Substitutions in a nanobody modelled against a winged helix-turn-helix domain

The target was a winged helix-turn-helix domain-containing protein from Cyanobacterium.

Target sequence: MARIKFIKSRGGLTTTERILQIIQENPKGLTLKSLKREINRPVSMLNICLKTLIQTKQIRVTVELNEDQIQKIYSCH

Starting nanobody, numbered sequentially along the chain: QVQLQESGGGLVQAGGSLRLSCAASGRTDGIDLIGWFRQAPGTEREFVAAIDGILDRTYYADSVKGRFTISIDKAKNTVYLQMNSLKPEDTAVYYCAAIATIDVDNEGYYWGQGTQVTVSS

Co-folded model of the target and the binder:
């Protein structure tokens, strides 16, 4: 049994749409930690949304080193 | 806590190949990303390649794409870096590195001791 449920989030956007909007507003890119501060959602949900945005080529992800911290940086394609 | 141990470094002629291994031990169930960085003397440590278990992706630095291949044997908790068509500029200490989830909101960063790769011309 499959049910399709459309749940509006803040500002009438889905979580995935809100994530894309935030990334678009930050052209230097964002980390997952920075994104979580903006959208207080579970990390597992944020990762699902990010994976979708990457698969549809709306954002990209790179791996960088900031001092000794390994960071994944999400930015617009 | 995660421990990372590299092996497989050595001296090789330009155009040759090496395979590096990184054995992970300890609390390995929380590893989200594992891969390789390298550092030549007098330079900053740079990214080489990684496997992302969260996004189901691999990443390669442009300088190694097409020449290096990263893979994982999950049963052995061991990550491999197959390095082909080696160049003198690949000479560096290669470090295994990982991101692991400590708790819901915190991550830990873990580094191996490094293994020397020297490519002679």
């Amino acid at each position: 049994m499959a049910r399709i449920k459309f749940i509006k989030s803040r500002g009438g956007l889905t979580t995935t749409e809100r994530i894309l909007q935030i990334i678009q507003e930050n052209p230097k890119g964002l980390t997952l930690k920075s994104l979580k501060r903006e959208i207080n959602r579970p990390v597992s949900m944020l990762n699902i949304c990010l994976k979708t945005l990457i698969q549809t080529k709306q954002i990209r992800v790179t791996v960088e080193l900031n001092e000794d911290q390994i960071q994944k940086i999400y930015s617009c394609h | 806590q995660v421990q990372l141990q590299e092996s497989g470094g050595g001296l090789v002629q330009a155009g040759g190949s090496l395979r590096l291994s990184c054995a992970a031990s300890g609390r390995t169930d929380g590893i989200d990303l594992i891969g390789w960085f390298r550092q030549a003397p007098g330079t900053e440590r740079e990214f080489v390649a990684a496997i992302d278990g969260i996004l189901d992706r691999t990443y390669y630095a442009d300088s190694v794409k097409g020449r290096f291949t990263i893979s994982i044997d999950k049963a052995k908790n061991t990550v491999y870096l197959q390095m082909n068509s080696l160049k003198p500029e690949d000479t560096a200490v290669y470090y295994c590195a990982a991101i692991a989830t400590i708790d819901v909101d915190n991550e830990g960063y873990y580094w191996g001791q490094g293994t020397q790769v020297t490519v002679s011309s």

All structures, and whether each change helped or hurt binding, were computed, and none was checked by experiment.

Step 1 combined L33F in CDR1, D56R and R57K in CDR2, and I99V in CDR3, and was computed to be strongly unfavorable. In the starting design, Leu33 lay against target Lys72, Asp56 formed a salt bridge with target Lys51, Arg57 rested on target Ile54 and Val61, and Ile99 met target Ile70. The variant could not be placed reliably. An arginine facing Lys51 may have been repelled, but no single substitution could be blamed. The starting design remained the parent.

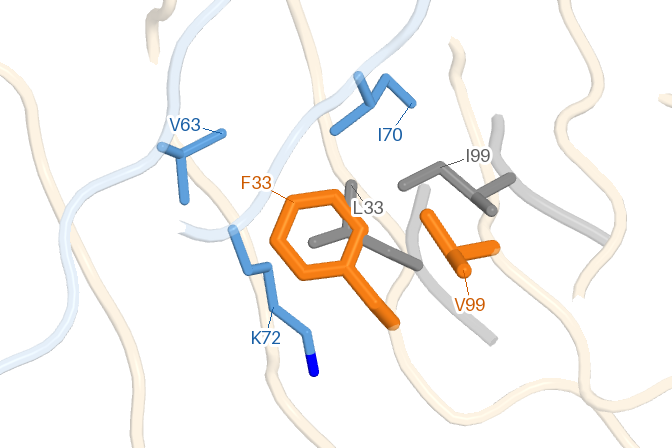
L33F and I99V near target Val63, Ile70 and Lys72, with old side chains in gray, new ones in orange and target residues in blue. Dashes in these pictures mark polar contacts in a single prediction; the text goes by what most predictions agree on, which may be fewer bonds.

Step 2 made L33Q along with I54L, L55K and Y59F in CDR2. This set was also computed to be strongly unfavorable, and was dropped. The parent's Ile54 had touched target Asn47, its Leu55 target Lys51 and Tyr74, and its Tyr59 target Val61 and Val63. Again no dependable pose emerged. Polar replacements for the leucines could have spoiled their packing, particularly a lysine beside Lys51, though the effects were not separable.

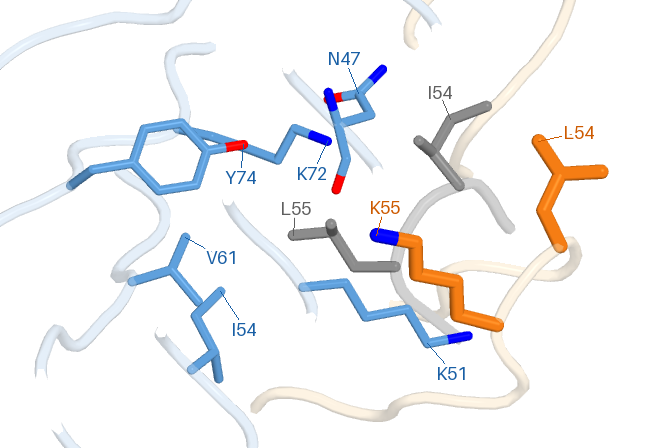
L55K and I54L laid onto the parent's pose, near target Asn47, Lys51, Ile54 and Tyr74.

In step 3, the CDR2 substitution D52Y was computed to be unfavorable. Asp52 had formed a salt bridge with target Lys72, whereas the tyrosine only leaned against Lys72 and Val61. The pose shifted, binder Asp32 took over the salt bridge, and binder Leu55 left target Lys51 and Tyr74 for target Ile54. A small acid seemed to suit this site better than a bulky ring, and the parent kept Asp52.

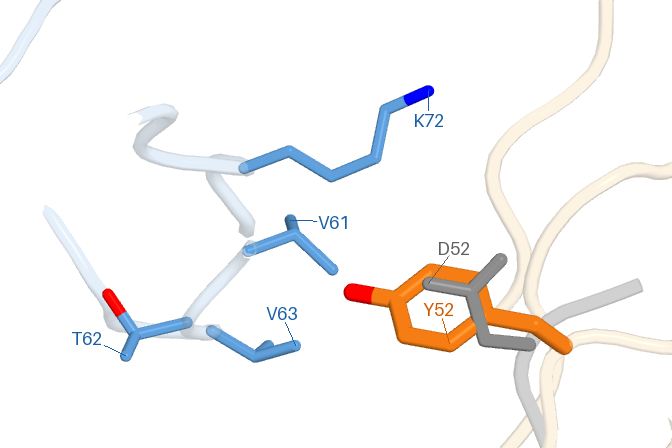
D52Y with target Val61, Val63 and Lys72, the old binder laid onto the new pose.

Step 4, Y109F in CDR3, was computed to be neutral and was not adopted. Phenylalanine lay against target Gln69 and Ile70 just as tyrosine had, suggesting that the hydroxyl contributed little.

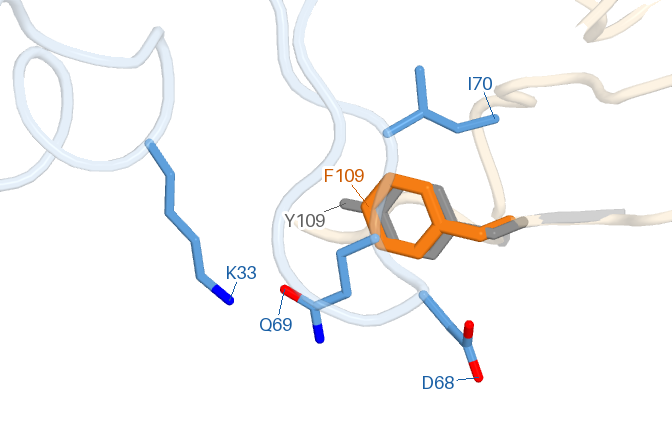
Y109F beside target Asp68, Gln69 and Ile70.

Step 5 introduced I99H in CDR3, which was computed to be favorable. Ile99 had sat against target Ile70, a residue the histidine only grazed. Around it, binder Leu33 gained contact with Ile70 as framework Trp111 lost it, binder Ala50 reached target Val63, and binder Glu107 formed a salt bridge with target Lys33. The benefit probably came from this resettling of neighbors, since the histidine's own contact did not explain it. This variant became the parent.

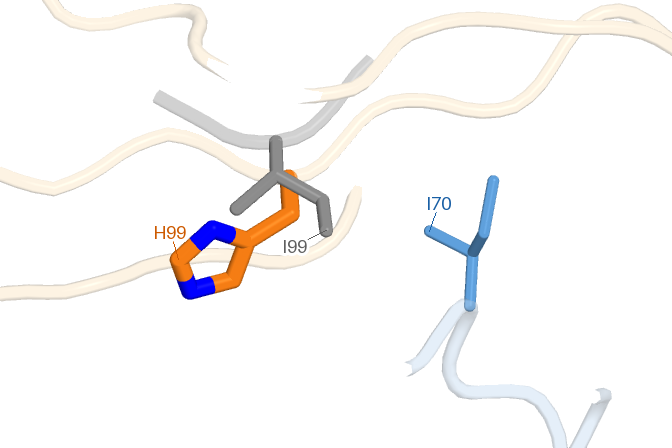
I99H next to target Ile70.

V104D, in CDR3, was computed to be favorable in step 6. The valine had made no lasting contact. The aspartate formed a salt bridge with target Lys36, nestled against target Pro42 and Val43, and hydrogen-bonded to the Val43 backbone. Binder Asp105 also paired with Lys36, and binder Tyr109 reached target Gln71, although Trp111 lost its packing against target Asp68. A short polar side chain apparently let the loop engage the start of a target helix, where backbone NH groups are often free to donate hydrogen bonds. V104D was carried forward.

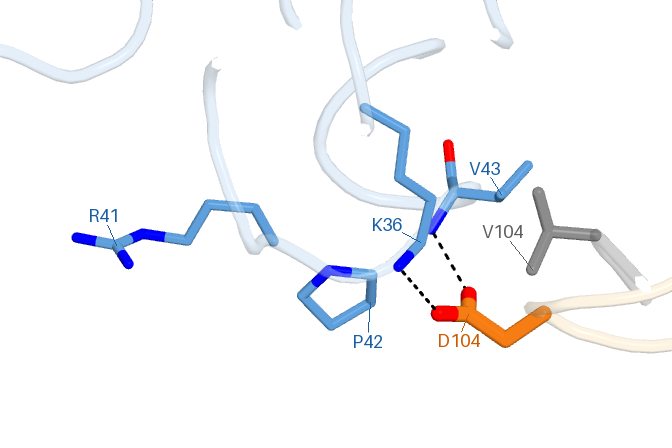
V104D with target Lys36, Arg41, Pro42 and Val43.

For step 7, the neighboring D105E was computed to make little difference. The longer glutamate lost the aspartate's salt bridge to target Lys36 and found no other stable partner. That bridge therefore seemed dispensable, perhaps because binder Asp104 could pair with the same lysine. The parent was unchanged.

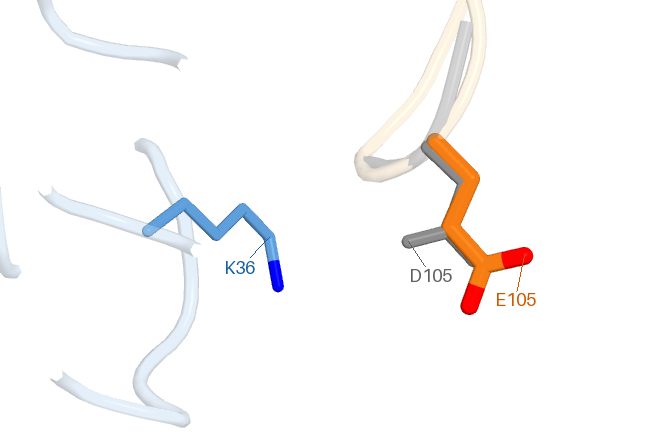
D105E near target Lys36.

Step 8 tested T101I in CDR3, and the change was computed to be unfavorable. Thr101 had no persistent contact, and isoleucine merely brushed target Val43 and Asn47. Binder Leu33 and Tyr109 both lost target Gln71, while Trp111 regained target Asp68. In this version of the loop, the marginal new contact may not have repaid the disturbance elsewhere, and the substitution was set aside.

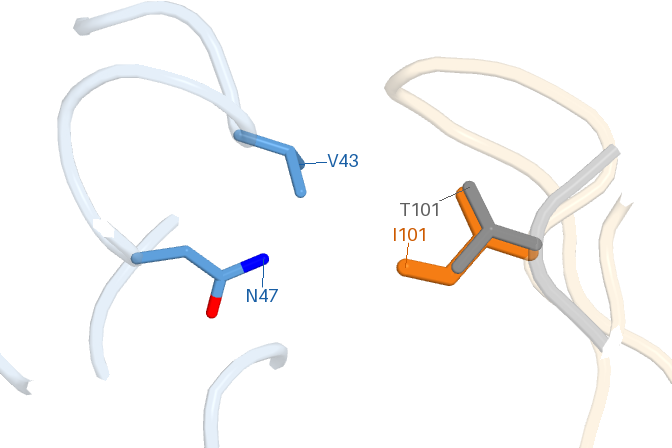
T101I near target Val43 and Asn47.

Step 9 brought together L33G, Y59H, A98Y and D104Y, spread over all three CDRs. The combination was computed to be highly unfavorable and was discarded. In the parent, Leu33 covered target Ile70, Gln71 and Lys72, Tyr59 covered target Val61 and Val63, Ala98 just reached target Ile70, and Asp104 held target Lys36 and Val43. The variant had no trustworthy pose. Removing the leucine side chain, crowding position 98 or putting a large ring at 104 might each have contributed.

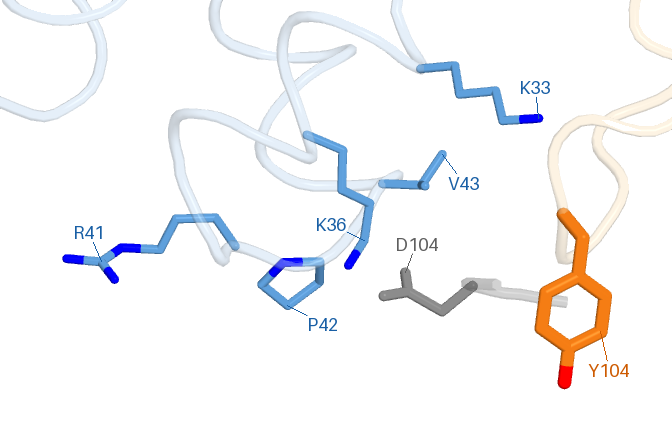
D104Y laid onto the parent's pose, near target Lys36, Pro42 and Val43.

In step 10, T101I returned with D103R, N106R and G108S, all in CDR3, and together they were computed to be favorable. None of the replaced residues had held a stable contact. Ile101 now packed against target Val43 and Arg106 skimmed target Lys36, while Arg103 and Ser108 stayed free. Binder Asp104 lost its salt bridge to Lys36 but gained a backbone-to-backbone hydrogen bond with Val43. Farther away, binder Leu33 reached target Val63, and the backbone of binder Ile54 hydrogen-bonded to target Lys51, which lost its bridge to binder Asp56.

Because T101I alone had been unfavorable, the gain presumably depended on one or more of its companions, perhaps through a reshaped loop. The whole set passed into the new parent.

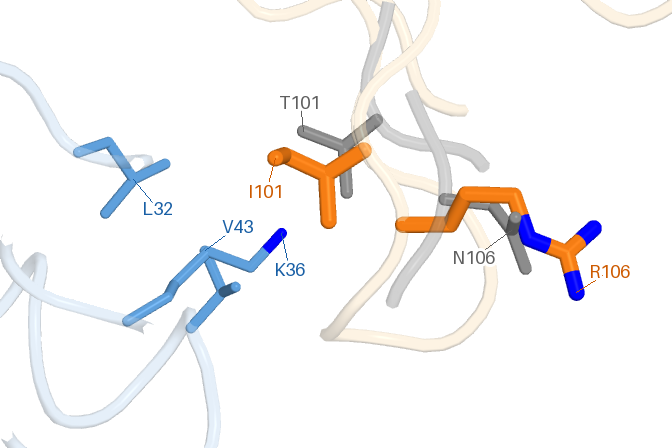
T101I and N106R with target Leu32, Lys36 and Val43.

Step 11, D104N, was computed to be roughly neutral. The parent's Asp104 lay along target Pro42, Val43 and Ser44, hydrogen-bonding to the latter two. Asparagine kept none of this, and the bond between binder Ile54 and target Lys51 also disappeared. However, binder Asp105 moved against Val43 and bonded to its backbone, so an adjacent aspartate could apparently stand in. Asp104 was retained.

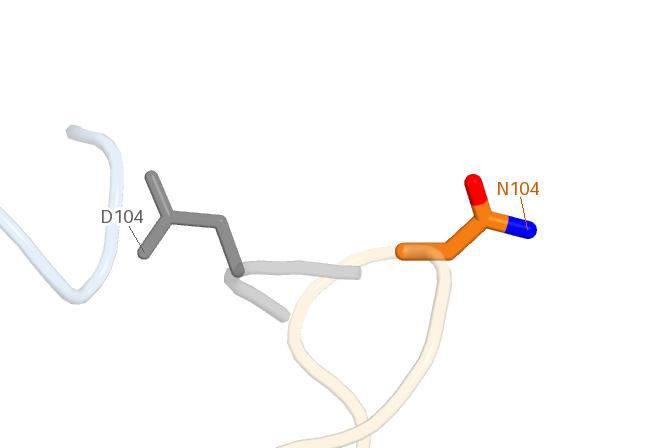
D104N, with the old binder laid onto the new pose and no target residue close enough to be drawn.

With Y109L, step 12 was computed to be strongly unfavorable. Tyr109 had spanned target Gln69, Ile70 and Gln71, and leucine no longer reached Gln71. Binder Leu33 lost Gln71 too, framework Phe37 lost target Glu64, and binder Ala50 lost target Val63. New salt bridges from binder Asp32 and Asp56 to target Lys72 and Lys51 did not compensate. Since phenylalanine had been tolerated earlier, the broad aromatic ring was probably what mattered. The parent kept its tyrosine.

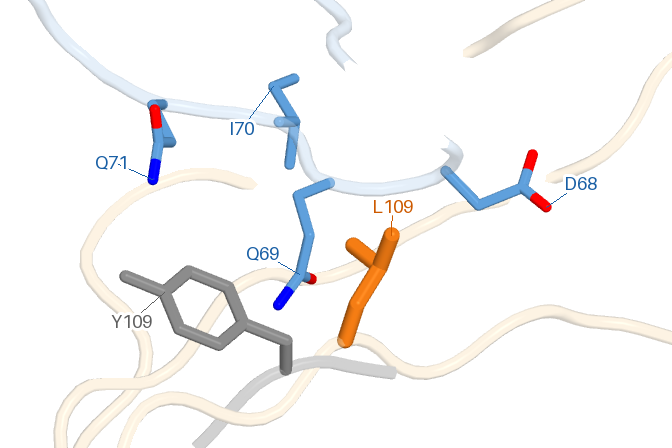
Y109L beside target Gln69, Ile70 and Gln71.

Step 13 placed R57F in CDR2, a substitution computed to be markedly unfavorable. Arg57 had by then only a light touch on target Ile54 and Val61. Phenylalanine pressed against target Lys51 and Ile54, but the binder's backbone bond to Lys51 was lost, as were the contacts of binder Leu33 with target Gln71 and binder Glu107 with target Leu32. The rigid ring may have pushed the binder out of position, and it was not kept.

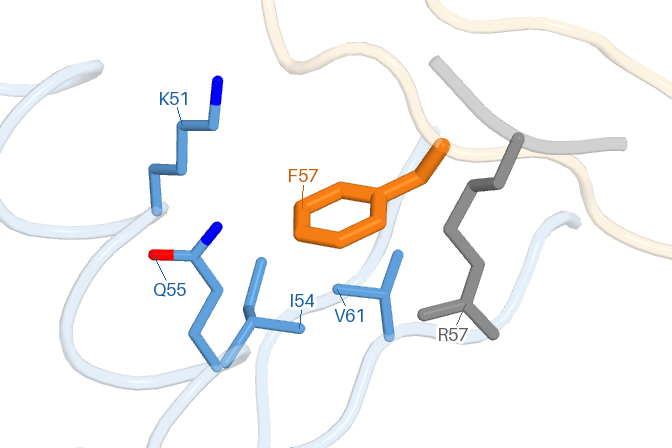
R57F with target Lys51, Ile54, Gln55 and Val61.

L55F, also in CDR2, was computed to be neither favorable nor unfavorable in step 14. Leu55 had rested on target Lys51 and Ile54, and phenylalanine extended this to target Leu50, Lys72 and Tyr74. The wider coverage may have been offset by the loss of the backbone bond to Lys51 and of binder Leu33's contact with target Gln71. Leu55 stayed in the parent.

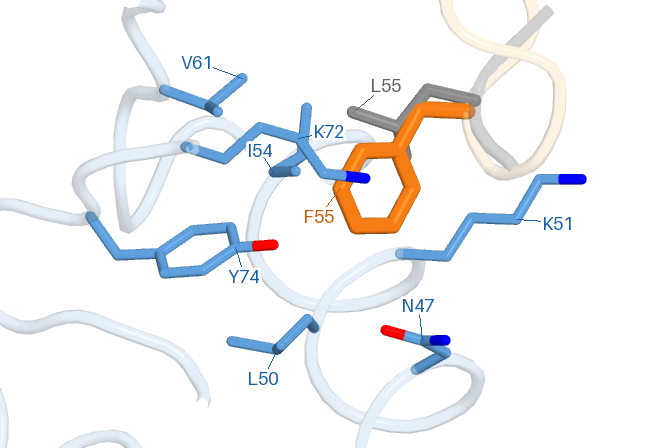
L55F among target Leu50, Lys51, Ile54, Lys72 and Tyr74.

Step 15 joined D52G, I54Y and D56N in CDR2 with D105S in CDR3, and the result was computed to be very unfavorable. Glycine gave up the salt bridge to target Lys72, which passed to binder Asp32. Tyr54 traded target Asn47 and the backbone bond to Lys51 for packing against target Lys51 and Gln55 and a hydrogen bond to Gln55. Asn56 lost the aspartate's faint contact with Lys51, and binder Leu55 came away from target Lys51 and Ile54. Ser105 preserved a backbone bond to target Lys36, so the damage more likely arose in CDR2, though no one substitution was isolated. The parent stood.

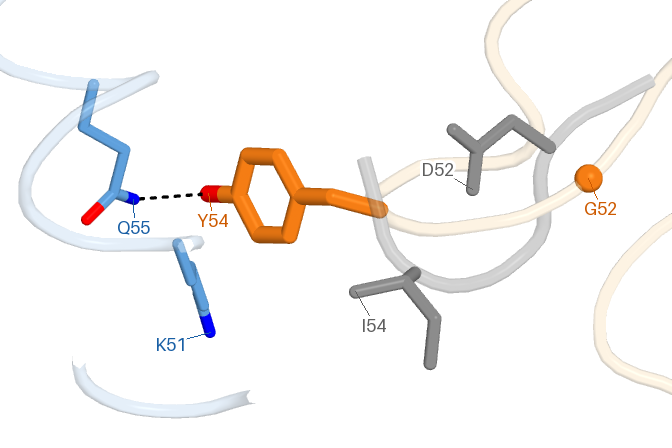
I54Y and D52G with target Lys51 and Gln55, the old binder laid onto the new pose.

In step 16, the computed effect of Y59E in CDR2 was negligible. Tyr59 had covered target Val61 and Val63. Glutamate kept only Val63, and binder Ala50 lost its contact with that valine. The contacts did not explain why this cost so little, and the substitution was not taken up.

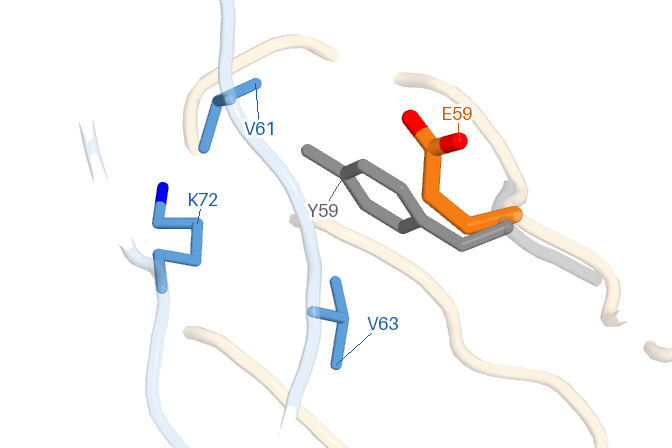
Y59E near target Val61, Val63 and Lys72.

The best design overall came from step 10 and carried I99H, T101I, D103R, V104D, N106R and G108S, all in CDR3. It had a confidently modelled interface and was predicted to bind far better than the start.

Final sequence: QVQLQESGGGLVQAGGSLRLSCAASGRTDGIDLIGWFRQAPGTEREFVAAIDGILDRTYYADSVKGRFTISIDKAKNTVYLQMNSLKPEDTAVYYCAAHAIIRDDRESYYWGQGTQVTVSS

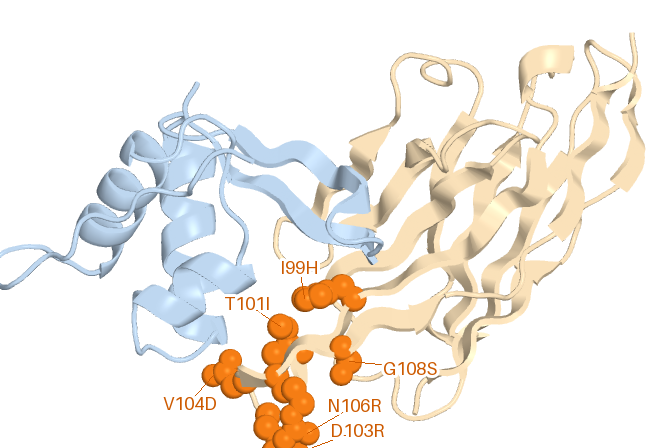
The final complex, with the target in pale blue, the binder in pale orange and side chains that differ from the start as orange spheres.

For this target, the predictions favored largely hydrophobic cover over the strand residues Val63, Leu65 and Ile70, supplied by binder Leu33, Ala50 and Tyr109 and framework Phe37, Arg45, Phe47 and Trp111. Binder position 109 called for an aromatic ring, and position 52 for a small acid facing target Lys72. Histidine was preferred to isoleucine at 99. CDR3 did best with an aspartate at 104, or seemingly at 105, bonding to the backbone of target Val43, and isoleucine at 101 suited it only alongside other loop changes. Binder position 55 accepted leucine or phenylalanine against target Lys51 and Ile54, and position 59 accepted tyrosine or glutamate.

The predictions disfavored leucine at binder position 109, tyrosine at 52 and phenylalanine at 57, as well as every combination that altered Leu33 or several CDR2 residues at once. Added contacts did not help when they came at the expense of existing ones, and contact with target Gln71 was repeatedly lost in the variants computed to be unfavorable.